The starting design was a 74-residue minibinder against TsaE from Desulfovibrionaceae, the ATPase subunit of the tRNA (adenosine(37)-N6)-threonylcarbamoyltransferase complex. It sat on a largely helical patch, mainly using its third and fourth helices and the loop between them. All structures and binding outcomes described here were computed, not measured.

Target sequence: MNTEMTVKLRDATATLELGRVLGEALARSHQPPALLLCGDLGAGKTTLTRGLVQALPGAAEAEVSSPSFNIINQYPTRPPVAHFDLYRLENMPVDDEILDQLAGEGSLNIVEWAQFLDRRHWPEPRLELELTSDAGGRIARLRAVGVAAETLLETVRLRSPETFFSKE

Starting binder sequence: NDEYARLSPGYLAALARRIAARNEGQARRAGITPEELEGVLPELVLILSAEIPESEEEEAALFGLAIRRFKRSQ

This is the structural model for those sequences.
Amino acid sequence: MNTEMTVKLRDATATLELGRVLGEALARSHQPPALLLCGDLGAGKTTLTRGLVQALPGAAEAEVSSPSFNIINQYPTRPPVAHFDLYRLENMPVDDEILDQLAGEGSLNIVEWAQFLDRRHWPEPRLELELTSDAGGRIARLRAVGVAAETLLETVRLRSPETFFSKE
Amino acid sequence: NDEYARLSPGYLAALARRIAARNEGQARRAGITPEELEGVLPELVLILSAEIPESEEEEAALFGLAIRRFKRSQ
């Protein structure tokens, strides 16, 4: 209950806005939790990541796109961002290099297609975001693991527009 | 240059007590006794180590989180 939150995202602008709220909160965090983004193709994971990174100090030097050849993009924001796209790791073992980066400190780790990472490797603290399609847009389900993630979720809840929680 | 002192255990403990004092009514409405408050403060210190609130609204929200974490740990 207090570790979970569900929001309705009417369109891509709302997805960017959730990203912005997350990014503004994370810019103030001393130990940002990892963000694990789950959901199908087109669910808004990269759009959310773009909104988030654009809200961080240093965003002008960041060109957010899905990682491809390198699996990991690095953005020189504050905090620095390591942006993972694990789409190509479906049914494959994860490379030790990826695990080492995820276990490292000093960067905000944002992991797209996190469902392809074995759960035993999911970092703590973490915020899990599951993006699914809904008839009028998207549903984002957020789940916090660890005190830093619970703190982030509480801040996001406080700063989110009321339209995120409207039934109609 | 004592900026890093803002995250010291002593600083965070003092900040947690000030936030609790400003929000005494919130603790009372949540049914937190003075004895139980001593268990809430360590939770608030952990929260503050992750983020320092920048408004009275944020202070109250994070204090509420500390109360909920305390109750969950009982």
């Amino acid at each position: 209950m207090n570790t979970e939150m569900t929001v309705k995202l009417r369109d891509a602008t709302a997805t960017l806005e959730l990203g912005r709220v997350l990014g503004e909160a994370l810019a103030r965090s001393h130990q940002p939790p990892a963000l694990l983004l789950c959901g199908d193709l087109g669910a808004g994971k990269t759009t959310l990541t773009r909104g988030l990174v654009q809200a961080l100090p240093g965003a002008a030097e960041a060109e957010v796109s899905s990682p491809s050849f390198n699996i990991i993009n690095q953005y020189p924001t504050r905090p620095p961002v390591a942006h993972f796209d694990l789409y190509r790791l479906e049914n494959m073992p994860v490379d030790d290099e990826i695990l080492d980066q995820l276990a490292g400190e000093g960067s905000l780790n944002i992991v797209e297609w996190a469902q392809f990472l074995d759960r035993r490797h999911w970092p703590e603290p973490r915020l899990e975001l599951e993006l699914t399609s809904d008839a009028g847009g998207r549903i984002a389900r957020l789940r916090a693991v660890g005190v830093a993630a619970e703190t982030l979720l509480e801040t996001v809840r406080l700063r989110s527009p009321e339209t995120f929680f409207s039934k109609e | 240059n004592d900026e890093y002192a803002r995250l010291s255990p002593g600083y965070l403990a003092a900040l947690a007590r000030r936030i609790a004092a400003r929000n005494e009514g919130q603790a009372r409405r949540a049914g937190i006794t003075p004895e139980e408050l001593e268990g809430v403060l360590p939770e608030l210190v952990l929260i503050l180590s992750a983020e320092i609130p920048e408004s009275e609204e944020e202070e109250a929200a994070l204090f509420g989180l500390a109360i909920r974490r305390f109750k969950r740990s009982q």

The binder's third helix lay against target Val147, Ala148 and Thr151, and the following loop met target Arg28. Its fourth helix ran along the target from Leu158 and Arg159 to Glu150 and Glu154, while its first helix touched target His30. Each variant was made from the incumbent, the best design at that point, and compared with it.

## Variant E51D

Binder Glu51, in the loop, formed a salt bridge with target Arg28 and a hydrogen bond to target Thr155. Following E51D, the complex was predicted to show severely impaired binding, and the starting design remained the incumbent. The variant could not be placed reliably on the target. Aspartate keeps the charge but is one methylene shorter, so it may have fallen short of those partners.

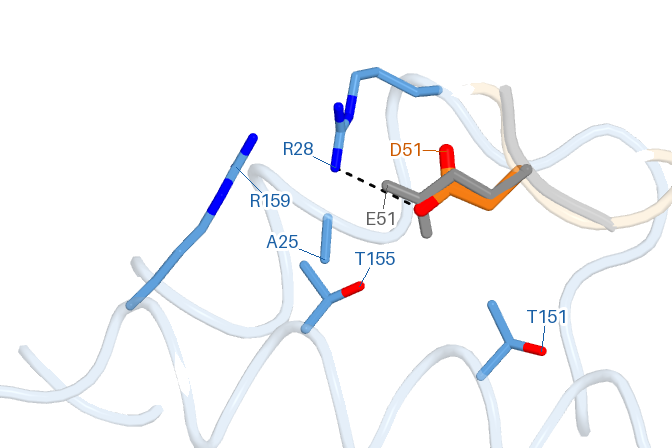
E51D near target Arg28, Thr155 and Arg159, with the old side chain gray, the new one orange and target residues blue. The close-ups each come from a single predicted structure, whose polar contacts are dashed; the description keeps to bonds found in a majority of the models.

## Variant A61R

Binder Ala61, on the fourth helix, only grazed target Glu154 and Leu158. Variant A61R was annotated as strongly affinity-lowering in the prediction and was dropped. No dependable binding position emerged. Although arginine could in principle pair with Glu154, there was probably too little room for it.

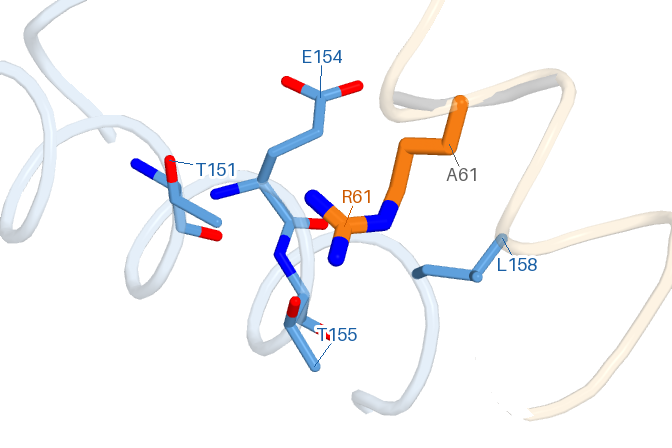
A61R laid onto the earlier design's pose, with target Thr151, Glu154, Thr155 and Leu158.

## Variant E54K

Binder Glu54, in the loop, rested against target Arg28 and formed a salt bridge with it. For E54K, the computed call was no real difference, and the incumbent stayed. Lys54 lay against target Arg159 despite their like charges, and binder Ala61 gained contact with target Leu158. Binder Ala50 lost its backbone hydrogen bond to target His30, and binder Glu51 lost its bonds to Arg28 and Thr155. New packing may have compensated, but the contacts do not readily explain so neutral a result.

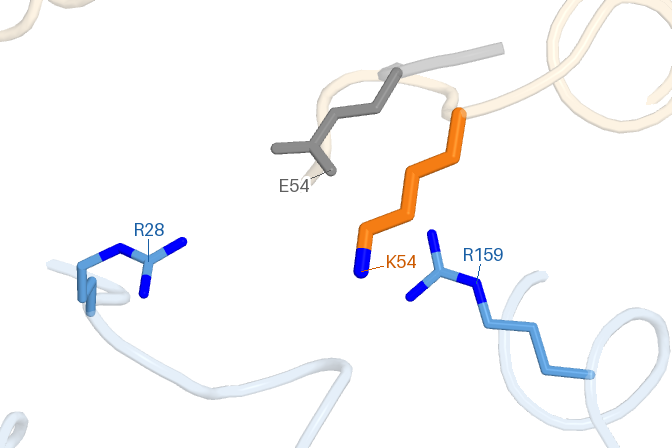
E54K with target Arg28 and Arg159.

## Variant A50V

Binder Ala50, on the third helix, packed against target Ala148 and Thr151 and made a backbone hydrogen bond with target His30. With A50V, the binder was expected to bind more tightly, and this variant became the incumbent. Val50 kept those interactions and also reached target Gln31, although binder Leu46 eased away from target Val147. The extra methyl groups probably filled space that alanine had left open.

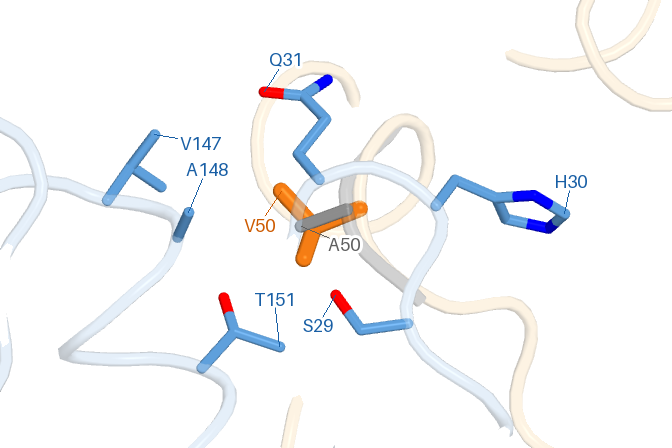
A50V among target His30, Gln31, Ala148 and Thr151.

## Variant L46E

Binder Leu46, on the third helix, now only brushed target Val147. Following L46E, the modelled complex showed improved binding, and the replacement was carried forward with A50V. Glu46 packed against Val147, and binder Ala61 settled against target Leu158. No new salt bridge appeared. Glutamate's methylenes may have covered the valine while its carboxylate stayed in water.

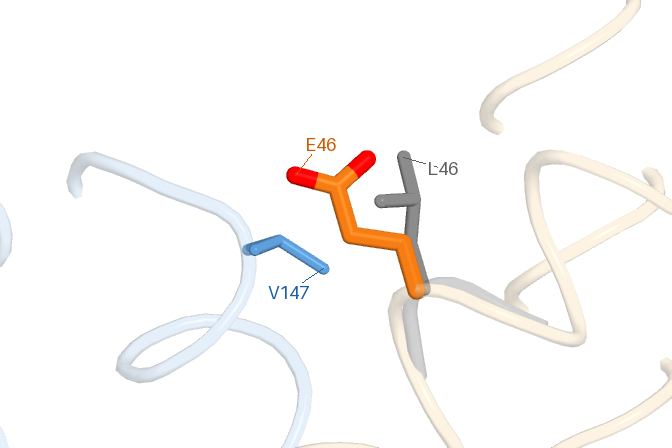
L46E beside target Val147.

## Variant E54D

In the incumbent, binder Glu54 still had both its packing and its salt bridge with target Arg28. Variant E54D was annotated as sharply lowering predicted affinity and was not kept. Asp54 retained the salt bridge but no longer packed against the arginine. Since lysine had been tolerated in the starting design, a side chain long enough to lie against a target arginine may have mattered more here than charge.

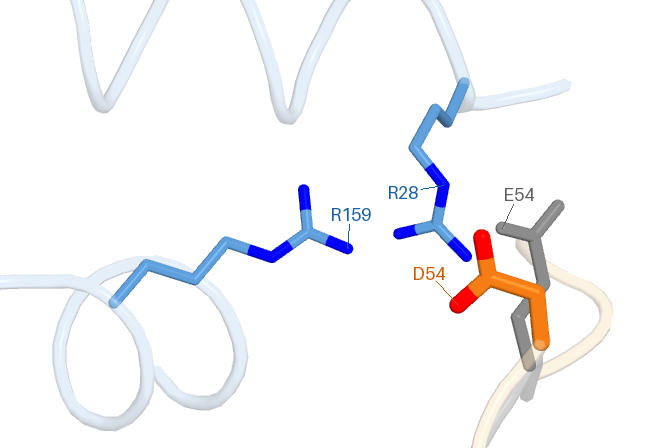
E54D with target Arg28 and Arg159.

## Variant R68Y

Binder Arg68, on the fourth helix, touched target Met1 and formed a salt bridge with target Glu154. The computed call on R68Y was much worse, leaving the incumbent in place. The bound arrangement was too uncertain to assign contacts. Tyrosine exchanges a flexible, positive side chain for a neutral ring, which presumably cost the pairing with Glu154.

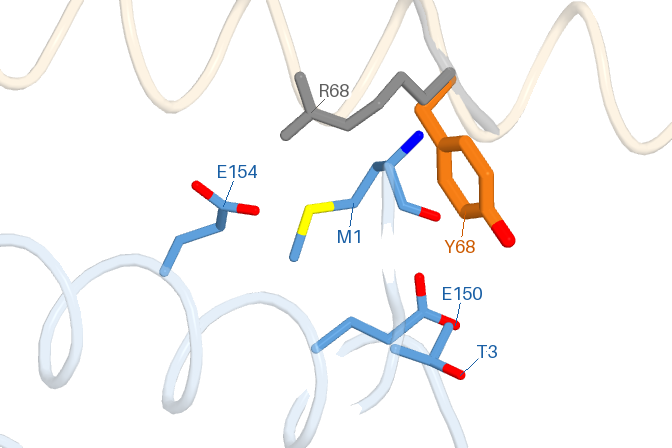
R68Y laid onto the earlier design's pose, with target Met1, Thr3, Glu150 and Glu154.

## Variant E46D

Binder Glu46 lay against target Val147. With E46D, the binder was expected to bind far less tightly, so glutamate was retained. The variant had no well-defined position on the target. Aspartate offers less nonpolar surface than either glutamate or leucine and is less favorable in a helix, and either property could have contributed. Negative charge alone seemed not to explain the earlier gain.

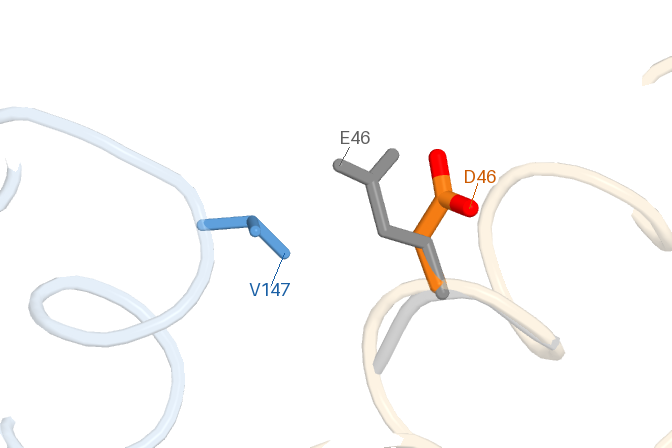
E46D laid onto the earlier design's pose, next to target Val147.

## Variant A61L

By this point binder Ala61 was packed against target Leu158. Following A61L, the complex was predicted to show greatly impaired binding, and the replacement was discarded. No trustworthy placement was obtained. A nonpolar side chain had now fared as poorly here as charged arginine, suggesting that bulk was the problem where the helices approached closely.

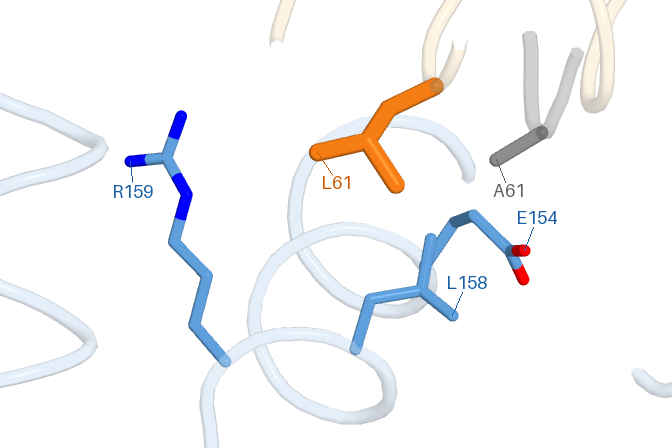
A61L with target Glu154, Leu158 and Arg159.

## Variant R68M

Binder Arg68 still contacted target Met1 and paired with target Glu154. Variant R68M was annotated as strongly affinity-lowering by computation, and the incumbent was unchanged. How it would sit on the target remained unresolved. Methionine is long and flexible but uncharged, so this result, alongside tyrosine's, pointed to the salt bridge as the likely requirement.

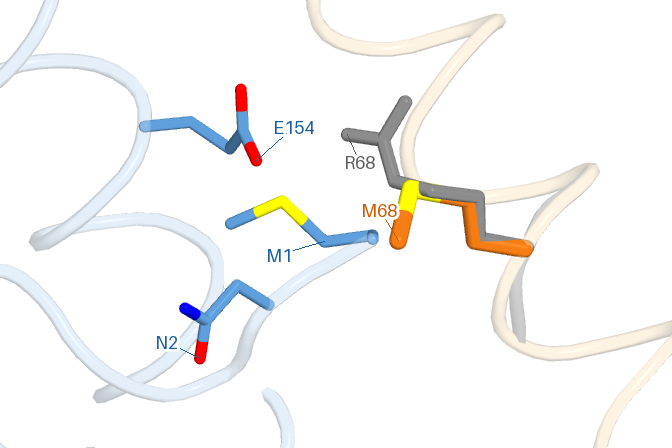
R68M laid onto the earlier design's pose, with target Met1, Asn2 and Glu154.

## Variant I47F

Binder Ile47, on the third helix, rested on target Thr151. For I47F, the predicted call was far worse, and isoleucine stayed. The variant found no convincing docking position. Both residues are hydrophobic, so the larger, rigid ring probably did not fit against the target helix.

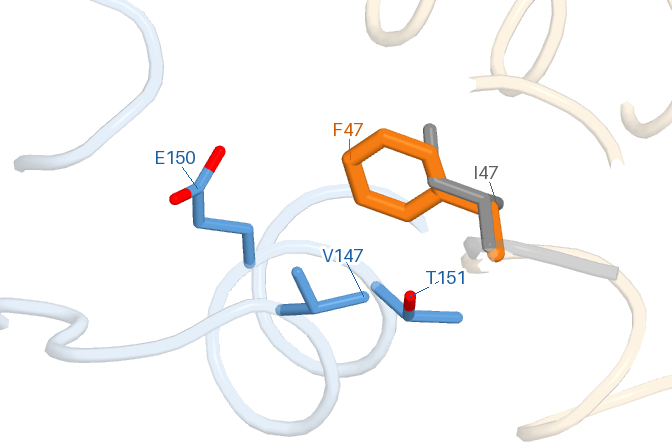
I47F with target Val147, Glu150 and Thr151.

## Variant L62Q

Binder Leu62, on the fourth helix, made only glancing contact with target Thr151 and Glu154. With L62Q, the binder was expected to bind much less tightly, and the variant was set aside. Its placement was unreliable, and such light original contacts do little to explain the loss. Leucine may have supported the binder's own hydrophobic packing, a role poorly suited to polar glutamine.

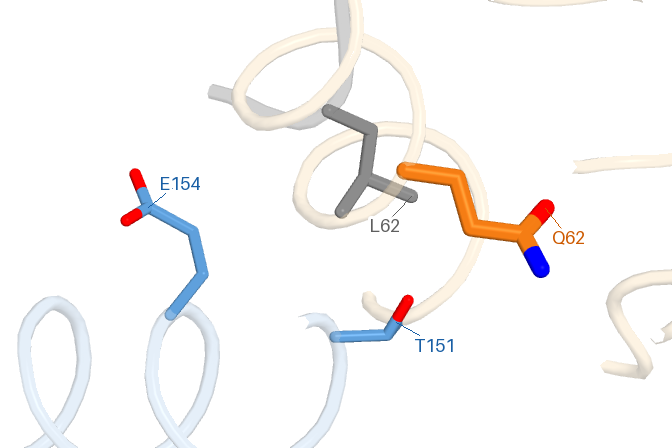
L62Q with target Thr151 and Glu154.

## Variant L65F

Binder Leu65, on the fourth helix, lay across target Glu150, Thr151 and Glu154. Following L65F, the modelled complex showed heavily impaired binding, so the incumbent stood. Phe65 touched the same residues, and binder Arg72 gained contact with target Met1. Elsewhere, binder Ser49 lost a hydrogen bond to target Gln31, Val50 lost its packing there, and Glu51 lost its hydrogen bond to target Thr155. The ring may have shifted the binder enough to loosen the third helix and loop.

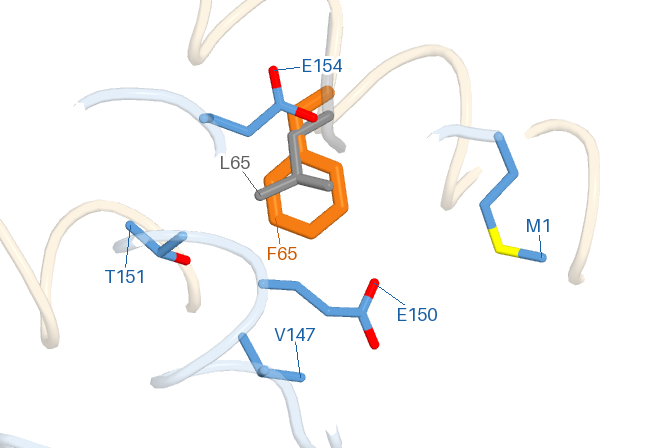
L65F with target Met1, Glu150, Thr151 and Glu154.

## Variant E51Y

Binder Glu51 held its salt bridge with target Arg28 and its hydrogen bond to target Thr155. Variant E51Y was annotated as affinity-enhancing in the prediction and became the incumbent. Tyr51 hydrogen-bonded to target Arg28 and Arg159 and packed against Arg28, Thr151 and Thr155. Binder Ser49 lost its hydrogen bond to target Gln31, and Val50 its contact with Thr151. Given the aspartate result, this position appeared to reward reach and contact area more than negative charge.

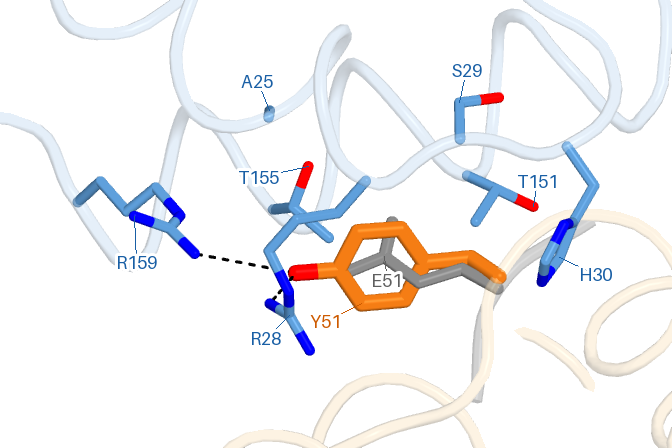
E51Y among target Arg28, Thr151, Thr155 and Arg159.

## Variant E3L

Binder Glu3, on the first helix, had no lasting contact with the target. The computed call on E3L was essentially no difference, and it was not adopted. Leu3 touched target His30 and binder Val50 regained target Thr151, but binder Tyr51 lost its hydrogen bond to target Arg159. These changes may have cancelled out.

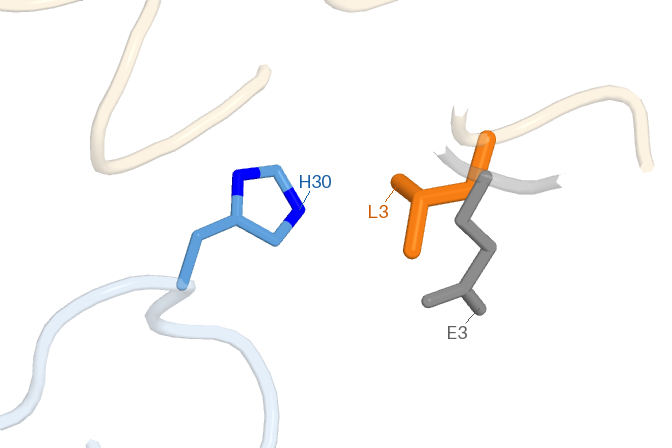
E3L beside target His30.

## Final design and target preferences

The best design overall combined L46E, A50V and E51Y. It was predicted to bind far better than the start, with a confidently modelled interface.

Final binder sequence: NDEYARLSPGYLAALARRIAARNEGQARRAGITPEELEGVLPELVEILSVYIPESEEEEAALFGLAIRRFKRSQ

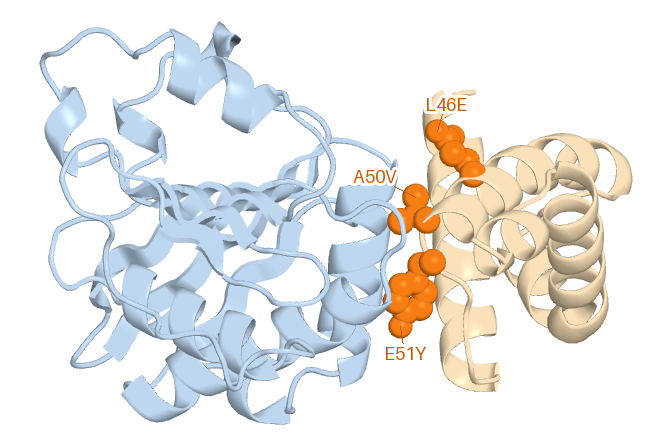
The whole final complex, with the target pale blue, the binder pale orange and side chains that differ from the start as orange spheres.

The predictions favored close packing flanked by complementary charges. On the binder, they preferred Glu46 against target Val147, Val50 against Gln31 and Ala148, and Tyr51 spanning Arg28, Thr151 and Thr155. Position 54 appeared to need length, and position 68 a positive charge for target Glu154. Binder Glu58 paired with target Arg28 and Arg159, Arg69 and Arg72 with Glu150, and the backbone at 50 and 52 with His30 and Arg28, though the importance of these contacts was not tested.

The predictions also favored keeping binder Ala61 small and Ile47, Leu62 and Leu65 aliphatic. They argued against aspartate at 46, 51 or 54, bulk at 61, phenylalanine at 47 or 65, glutamine at 62 and neutral residues at 68.